User: How does this starting antibody Fv sit on its target, a DUF4242 domain-containing protein from Alphaproteobacteria?

Target: MGEGSEMKHFMCTHSYLSGDAKENVVNELRESTDRDFFEFYQSDKARVLQHWAGKDEFFFCHWEAESADDIHELLSKAGADDVIITLANEMQRYITSHNIEDKKLVIPEDE

Starting design: VH: QVQLQQSGTELVMPGASVKMSCKASGYSFFNPPWHWVKQRPGQGLEWIGSIDLHRDLISHNEKFKGKATLTVDESSSTAYMQLSSLTSEDSAVYFCSRPRGVSPAMGYWGQGTSVTVSS VL: DIVLTQSPAILSVSPGERVSFSCRASQNIGDYLHWYQQRTNESPRLIIKYASLLASGIPSRFSGSGSGTDFTLSINSVESEDIADYYCQQSYSDVRTFGGGTKLELK

A model of the two together, with the target as the first chain:
């Protein structure tokens, strides 16, 4: 939707609060699909576009949102604050090899 | 492992109200919706409604608007359903259910609460 | 509301037979269709999600197919433990609905 406000892009670092928190999340996700994940983590003002998780006690998501506060609100309502801490860093350049548009690179300092 | 423990059997008079509970254990970090389902003796499953705190959304089967009131106490991980103005048609087993993880499918089910409305 | 029509109401089979359950939606719901099993005096149990994805712990003799309006659940070799009622349910709308159910019984 994005009506009345432009969407911004954030790289979020999500760190598990503890090993027990991670174990609980992982066990519940064993039954979930990528569709489940992306359909769950969305609202009128924020949604996950990419999710990157390894074996460490943290993982990363690329979010599209009107503000960082909208990301934190969605995660809080989804119960995430009991299991992760999130650091949201706004990014002005976000490009992928899977959707090349032949546009000049955005320079963050010009924004 | 997630478990949903429902409150016990209710025997109630016509016209009364009943409030039943569904307590979740081991289920604290995705905050999936709570669903309620009715099943009369020998009959099929009938979805009553859901409360989704993630989206601040309560949804009802139109048939149960005004009949069923859904609430959640997040501090105790307990959902409640109150049925009002009970009639014999309300005699049934009532299940609570929640998705597993972030899936929309109802992966966890309580044991059911039996309600009998005496005539 | 999205109406799910299950047919037949009762399937009578012998152990080892292949059986199929039908669920038809009143509108296109993509593959947002899930199947549940309920044995006598038990709570329902999820067996298939998104029309075709087998739930964890469910035997591989169960399978599902379909999209849009027509969906099928199949058991390729019925076992006695499969005797139960089977329900389809859609999650396309926030207002969920169940089908009327199909009872699987022994001949």
């Amino acid at each position: 939707m994005g009506e009345g406000s432009e969407m911004k892009h954030f790289m979020c670092t999500h760190s598990y609060l503890s090993g027990d928190a991670k174990e609980n999340v992982v066990n519940e996700l064993r039954e979930s699909t990528d569709r489940d994940f992306f359909e769950f983590y969305q609202s009128d003002k924020a949604r996950v576009l990419q999710h990157w998780a390894g074996k460490d006690e943290f993982f990363f998501c690329h979010w599209e949102a009107e503000s960082a506060d909208d990301i934190h609100e969605l995660l809080s309502k989804a119960g995430a604050d009991d299991v992760i801490i999130t650091l949201a860093n706004e990014m002005q350049r976000y490009i992928t090899s899977h959707n090349i548009e032949d546009k000049k690179l955005v320079i963050p300092e010009d924004e | 492992q997630v478990q949903l423990q429902q409150s016990g059997t209710e025997l109630v008079m016509p016209g009364a109200s009943v409030k039943m509970s569904c307590k979740a254990s081991g289920y604290s970090f995705f905050n999936p919706p709570w669903h309620w389902v009715k099943q009369r003796p020998g009959q099929g499953l009938e979805w009553i409604g859901s409360i989704d705190l993630h989206r601040d959304l309560i949804s009802h089967n139109e048939k149960f608007k005004g009949k069923a009131t859904l609430t959640v106490d997040e501090s105790s991980s307990t959902a409640y359903m109150q049925l009002s103005s009970l009639t014999s048609e309300d005699s049934a087993v009532y299940f609570c259910s929640r998705p597993r993880g972030v899936s929309p499918a109802m992966g966890y089910w309580g044991q059911g609460t039996s309600v009998t409305v005496s005539s | 509301d999205i109406v799910l029509t299950q047919s037949p109401a009762i399937l009578s089979v012998s152990p080892g037979e292949r059986v199929s359950f039908s669920c038809r939606a009143s509108q296109n719901i993509g593959d947002y269709l899930h199947w549940y099993q309920q044995r006598t005096n038990e709570s329902p149990r999820l067996i298939i999600k998104y029309a075709s994805l087998l739930a964890s712990g469910i035997p591989s003799r169960f399978s599902g197919s379909g999209s849009g309006t027509d969906f099928t659940l199949s058991i390729n070799s019925v076992e006695s433990e499969d005797i139960a009622d089977y329900y389809c349910q859609q999650s396309y709308s926030d207002v969920r609905t169940f089908g009327g159910g199909t009872k699987l019984e022994l001949k």

Expert: VH Phe29 and Phe30 lie against the target helix bearing Val25 and Glu28, while VH Val102 and His54 meet Phe40. VL makes largely polar contacts with target Glu31, Arg35, Asp36 and Glu39. Numbering is sequential along each chain, and residues without a VH or VL label are the target's. All structures and binding outcomes here are computed, not measured.

User: What does VH L53G do?

Expert: VH Leu53, in CDR-H2, only grazes Lys77. Predicted binding is about the same. Glycine grazes Lys77 too, so the side chain probably contributes little. The starting sequence remains the working design.

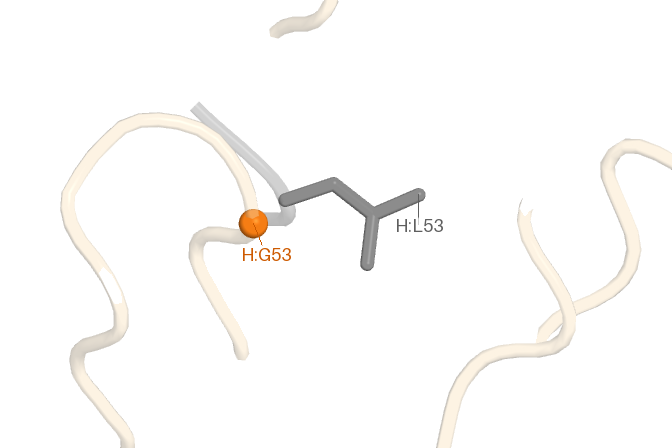
VH L53G, with no target residue near enough to draw; close-ups show old side chains in gray, new ones in orange and target residues in blue. Dashes in these pictures mark polar contacts in a single prediction; a bond that most other predictions lack is treated as absent in the text.

User: And VH S103N?

Expert: VH Ser103, in CDR-H3, sits at the fringe of Ser32 and Asp36. The variant comes out behind in the prediction. Asparagine rests against Asp36, but VH Phe29 loses Asn24 and VL Ser56 loses its packing with Glu31, suggesting that the larger residue shifts the fit. Serine stays.

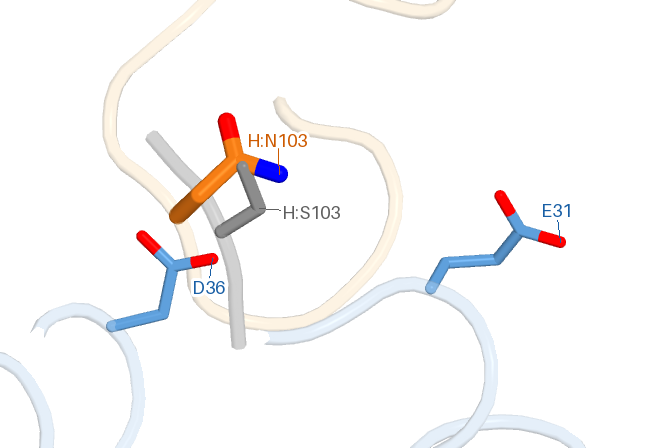
VH S103N beside target Glu31 and Asp36.

User: What about VL S56R?

Expert: VL Ser56 touches Glu31 and hydrogen-bonds to it. The score is essentially level. Arginine forms a salt bridge instead, apparently an even trade, so serine is retained.

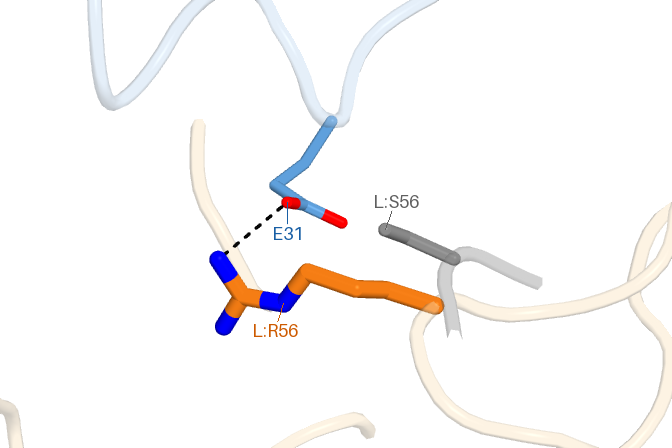
VL S56R with target Glu31.

User: How does VL Y50R fare?

Expert: VL Tyr50, in CDR-L2, leans on Arg35 and hydrogen-bonds to Asp36. Predicted binding is stronger. Arginine hydrogen-bonds to Thr33 and takes over the Asp36 salt bridge from VL Lys49, while VH Phe30 gains contact with Phe40 and Ala78. These gains may outweigh the like charge of nearby Arg35. This becomes the working design.

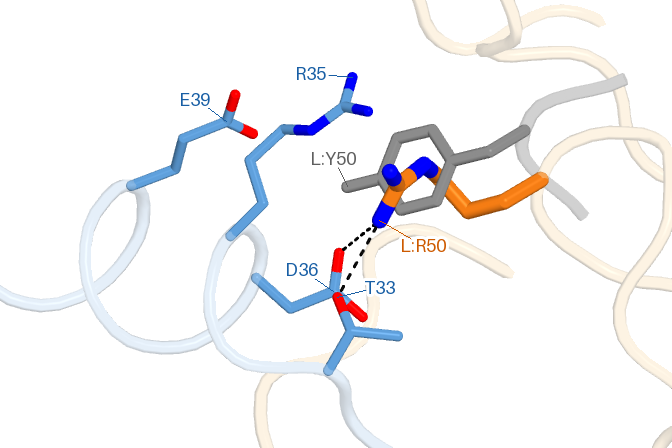
VL Y50R among target Thr33, Arg35, Asp36 and Glu39.

User: What happens with VL Y32R?

Expert: VL Tyr32, in CDR-L1, lies against Glu39 and hydrogen-bonds to it. The variant is far inferior by the score. Arginine bridges to Glu39 but brings another positive charge near Arg35, already close to VL Arg50. Repulsion is a plausible cause, and tyrosine stays.

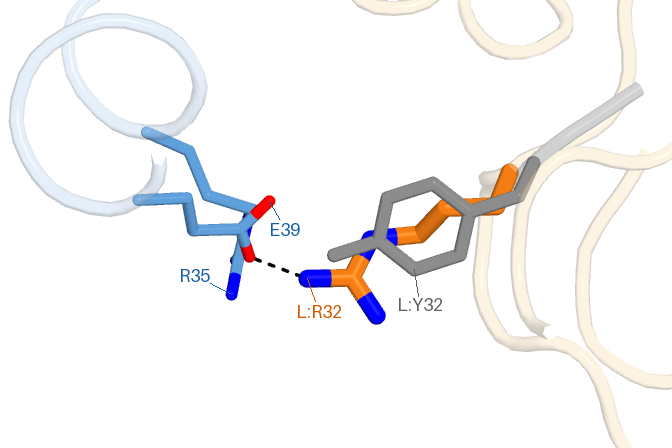
VL Y32R near target Arg35 and Glu39.

User: And VH G101R+V102R+Y108N?

Expert: In this loop, VH Gly101 bonds to Glu28 through its backbone, and VH Tyr108 also bonds to Glu28. VH Val102 nestles among Leu29, Asp36, Phe37 and Phe40. Predicted binding is much weaker. The model finds no reliable placement, so there are no new contacts to interpret. Long, charged side chains may not fit here, but no single substitution can be blamed. All are dropped.

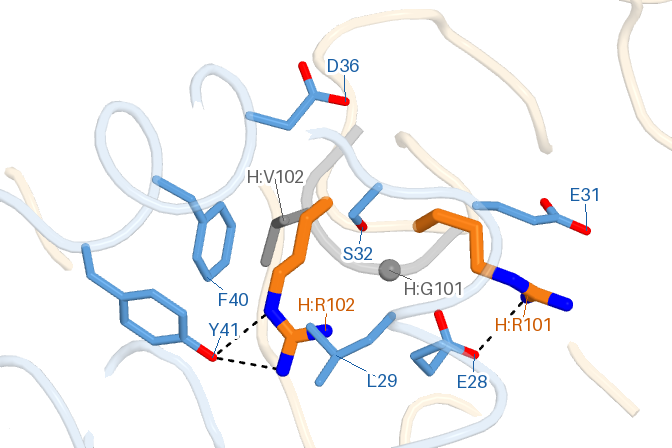
VH G101R and V102R with target Glu28, Leu29, Glu31, Ser32, Asp36, Phe40 and Tyr41.

User: What does VH F30V change?

Expert: VH Phe30, in CDR-H1, covers Glu28, Leu29, Phe40 and Tyr41, and its backbone bonds to Ala78. The prediction puts the variant behind. Valine has only a backbone hydrogen bond to Glu28, probably leaving this hydrophobic patch underfilled in the present design. Phenylalanine stays.

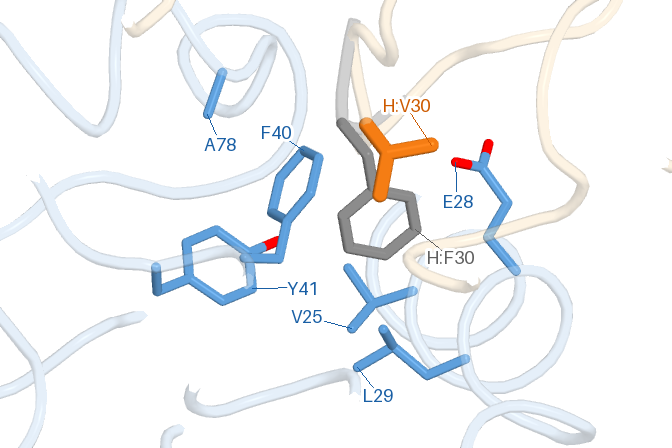
VH F30V with target Val25, Glu28, Leu29, Phe40, Tyr41 and Ala78.

User: How about VH S28G?

Expert: VH Ser28 just brushes Gly79 and Asp82. Predicted binding is weaker. Glycine skims Asp82 and Val83, while the backbone bonds from VH Phe30 to Ala78 and VH Val102 to Ser32 disappear. The cost seems indirect, perhaps from a looser loop, and the substitution is set aside.

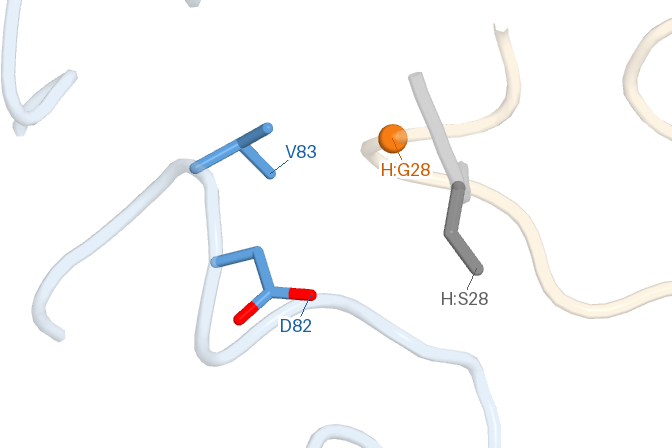
VH S28G near target Asp82 and Val83.

User: And VH P32N?

Expert: VH Pro32 has no lasting contact with the target. By the score, the variant is superior. Asparagine only just reaches Phe40, and VH Phe30 and Val102 lose some contacts, so the contacts do not explain the gain. Removing proline may relax the backbone. The working design now includes VH Asn32.

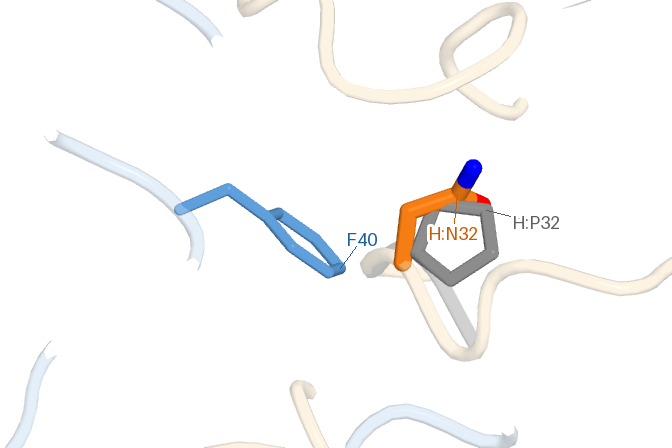
VH P32N near target Phe40.

User: What about VL Y32F?

Expert: VL Tyr32 still has its ring against Glu39 and a hydrogen bond to it. This variant comes out far behind in the prediction. Phenylalanine preserves the packing but lacks the hydroxyl, suggesting that a polar partner matters on this charged surface. It is not adopted.

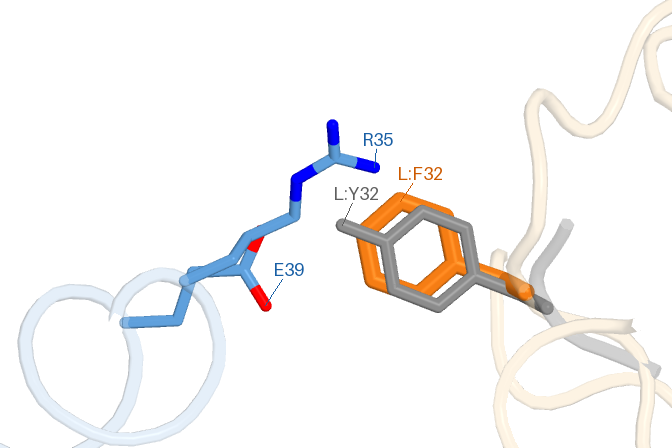
VL Y32F with target Arg35 and Glu39.

User: And VL Y32D?

Expert: This replaces the same tyrosine paired with Glu39. Predicted binding hardly changes. Aspartate forms a salt bridge with Arg35, and VL Arg50 picks up Glu39 while releasing Thr33. The position seems to need a polar link without added positive charge, which both tyrosine and aspartate supply. Tyrosine stays.

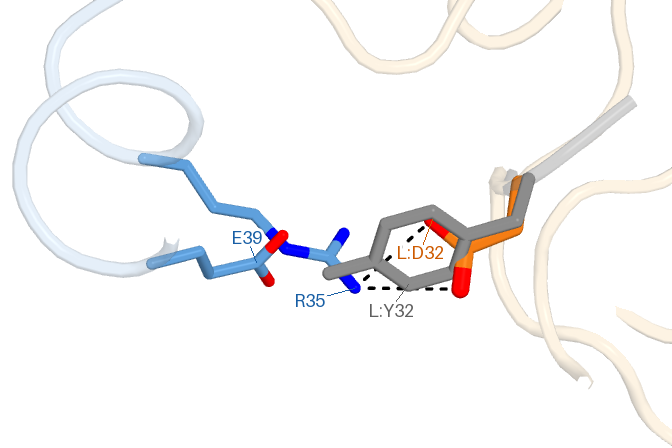
VL Y32D with target Arg35 and Glu39.

User: How does VH N32L do?

Expert: VH Asn32 is only in slight contact with Phe40. The variant is inferior by the score. Leucine presses against Phe40, but VH Phe30 and Val102 lose Leu29, and VH Gly101 loses its bond to Glu28. The branched side chain may displace its neighbours, so asparagine remains.

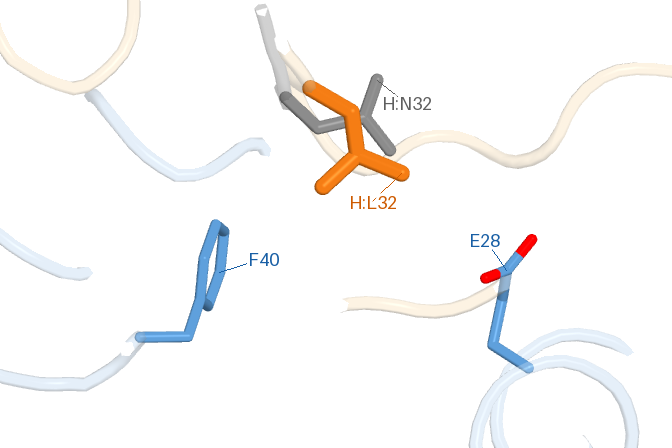
VH N32L with target Glu28 and Phe40.

User: What about the reversion VL R50Y?

Expert: VL Arg50 bonds to Thr33, bridges to Asp36 and lies against Arg35. The prediction is roughly a tie. Tyrosine contacts Arg35 and hydrogen-bonds to Asp36, and VL Lys49 recovers its salt bridge. Either arrangement satisfies Asp36, so arginine's earlier advantage seems to depend on the surrounding design. Arginine is kept.

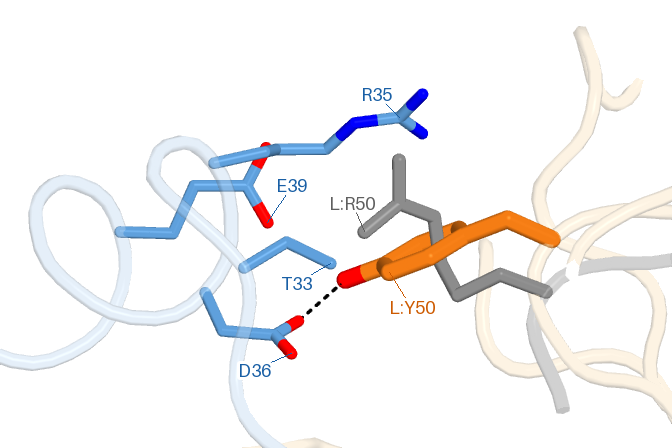
VL R50Y among target Thr33, Arg35, Asp36 and Glu39.

User: And VH S28G+F30V+V102H?

Expert: VH Ser28 has no consistent contact here. VH Phe30 touches Glu28, Leu29 and Phe40, and VH Val102 touches Leu29, Asp36, Phe37 and Phe40. The combination comes out ahead in the prediction. Histidine lies against Asp36, Phe37 and Phe40 and hydrogen-bonds to Ser32 and Tyr41. Valine retains Glu28 and Phe40, glycine's backbone bonds to Glu28, and VH Phe29 gains a backbone bond to Asn24.

S28G and F30V each scored worse alone in an earlier design. Perhaps histidine fills room that the smaller valine leaves, but no variant isolates its effect. All three enter the working design.

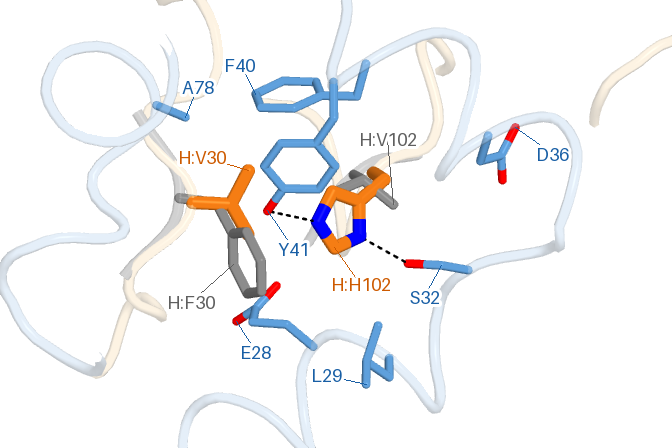
VH V102H and F30V with target Glu28, Leu29, Ser32, Asp36, Phe40, Tyr41 and Ala78.

User: What does VH G28Y do?

Expert: VH Gly28 holds Glu28 through a backbone hydrogen bond. Predicted binding is weaker. Tyrosine scarcely reaches Glu28, and VH Phe29 loses its bond to Asn24. A bulky ring probably prevents the loop's close approach, so glycine stays.

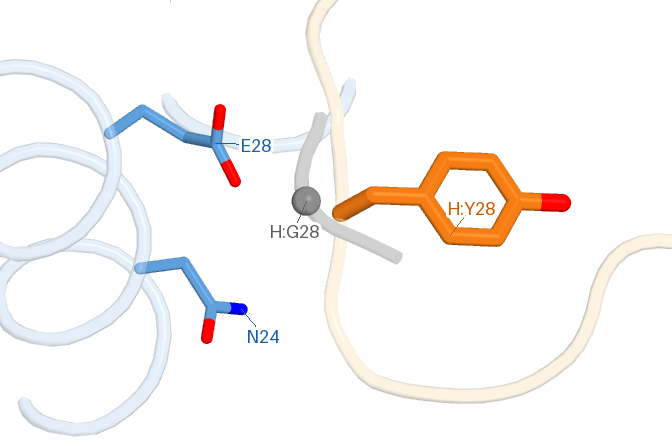
VH G28Y with target Asn24 and Glu28.

User: And VH G28S+H102L together with VL R50Y?

Expert: VH Gly28 bonds to Glu28, VH His102 to Ser32 and Tyr41, and VL Arg50 to Asp36. The score ranks this variant as inferior. Serine still bonds to Glu28 and tyrosine to Asp36. Leucine fills histidine's site without its hydrogen bonds, and the backbone bonds of VH Phe29 and Gly101 vanish. Those losses may explain the drop, though the substitutions cannot be separated. None is kept.

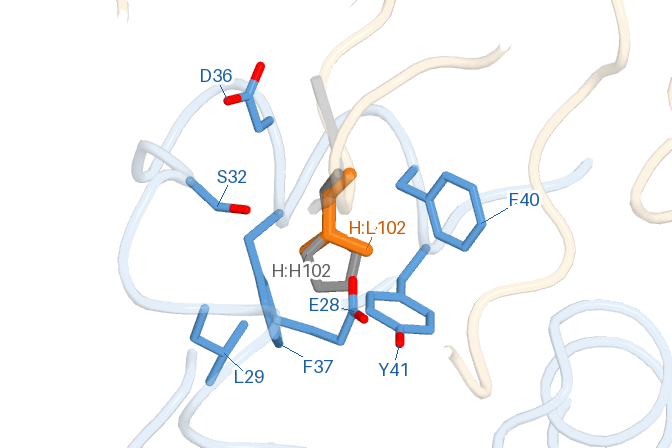
VH H102L with target Glu28, Leu29, Ser32, Asp36, Phe37, Phe40 and Tyr41.

User: Which design is best overall?

Expert: It carries VH S28G+F30V+P32N+V102H and VL Y50R. Its predicted binding is much stronger than the starting design's, and its interface is modelled with confidence.

Final design: VH: QVQLQQSGTELVMPGASVKMSCKASGYGFVNNPWHWVKQRPGQGLEWIGSIDLHRDLISHNEKFKGKATLTVDESSSTAYMQLSSLTSEDSAVYFCSRPRGHSPAMGYWGQGTSVTVSS VL: DIVLTQSPAILSVSPGERVSFSCRASQNIGDYLHWYQQRTNESPRLIIKRASLLASGIPSRFSGSGSGTDFTLSINSVESEDIADYYCQQSYSDVRTFGGGTKLELK

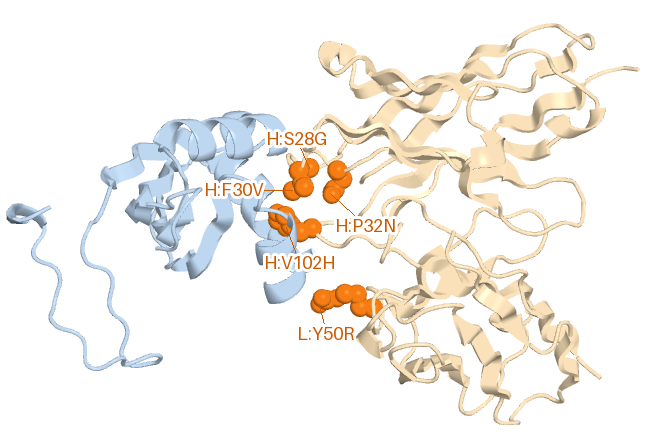
The final complex, with the target pale blue, the binder pale orange and side chains that differ from the start as orange spheres.

User: What does this target want from a binder?

Expert: The predictions favor close backbone contact with Asn24 and Glu28, through small VH Gly28 and Gly101 and aromatic VH Phe29, which also covers Val25 and Val83. Around Phe40, they favor VH His102, a ring able to hydrogen-bond, with compact VH Val30 and polar VH Asn32. The residues at VH 28, 30 and 102 are supported as a set.

The charged surface takes complementary partners: VH Arg100 for Glu31, VH Asp56 for Lys77 and VL Asp31 for Arg35, all present throughout but never varied. Arginine or tyrosine suits VL 50, and tyrosine or aspartate suits VL 32.

The predictions disfavor arginine or phenylalanine at VL 32, tyrosine at VH 28, leucine at VH 32, asparagine at VH 103, and the combination VH G101R+V102R+Y108N.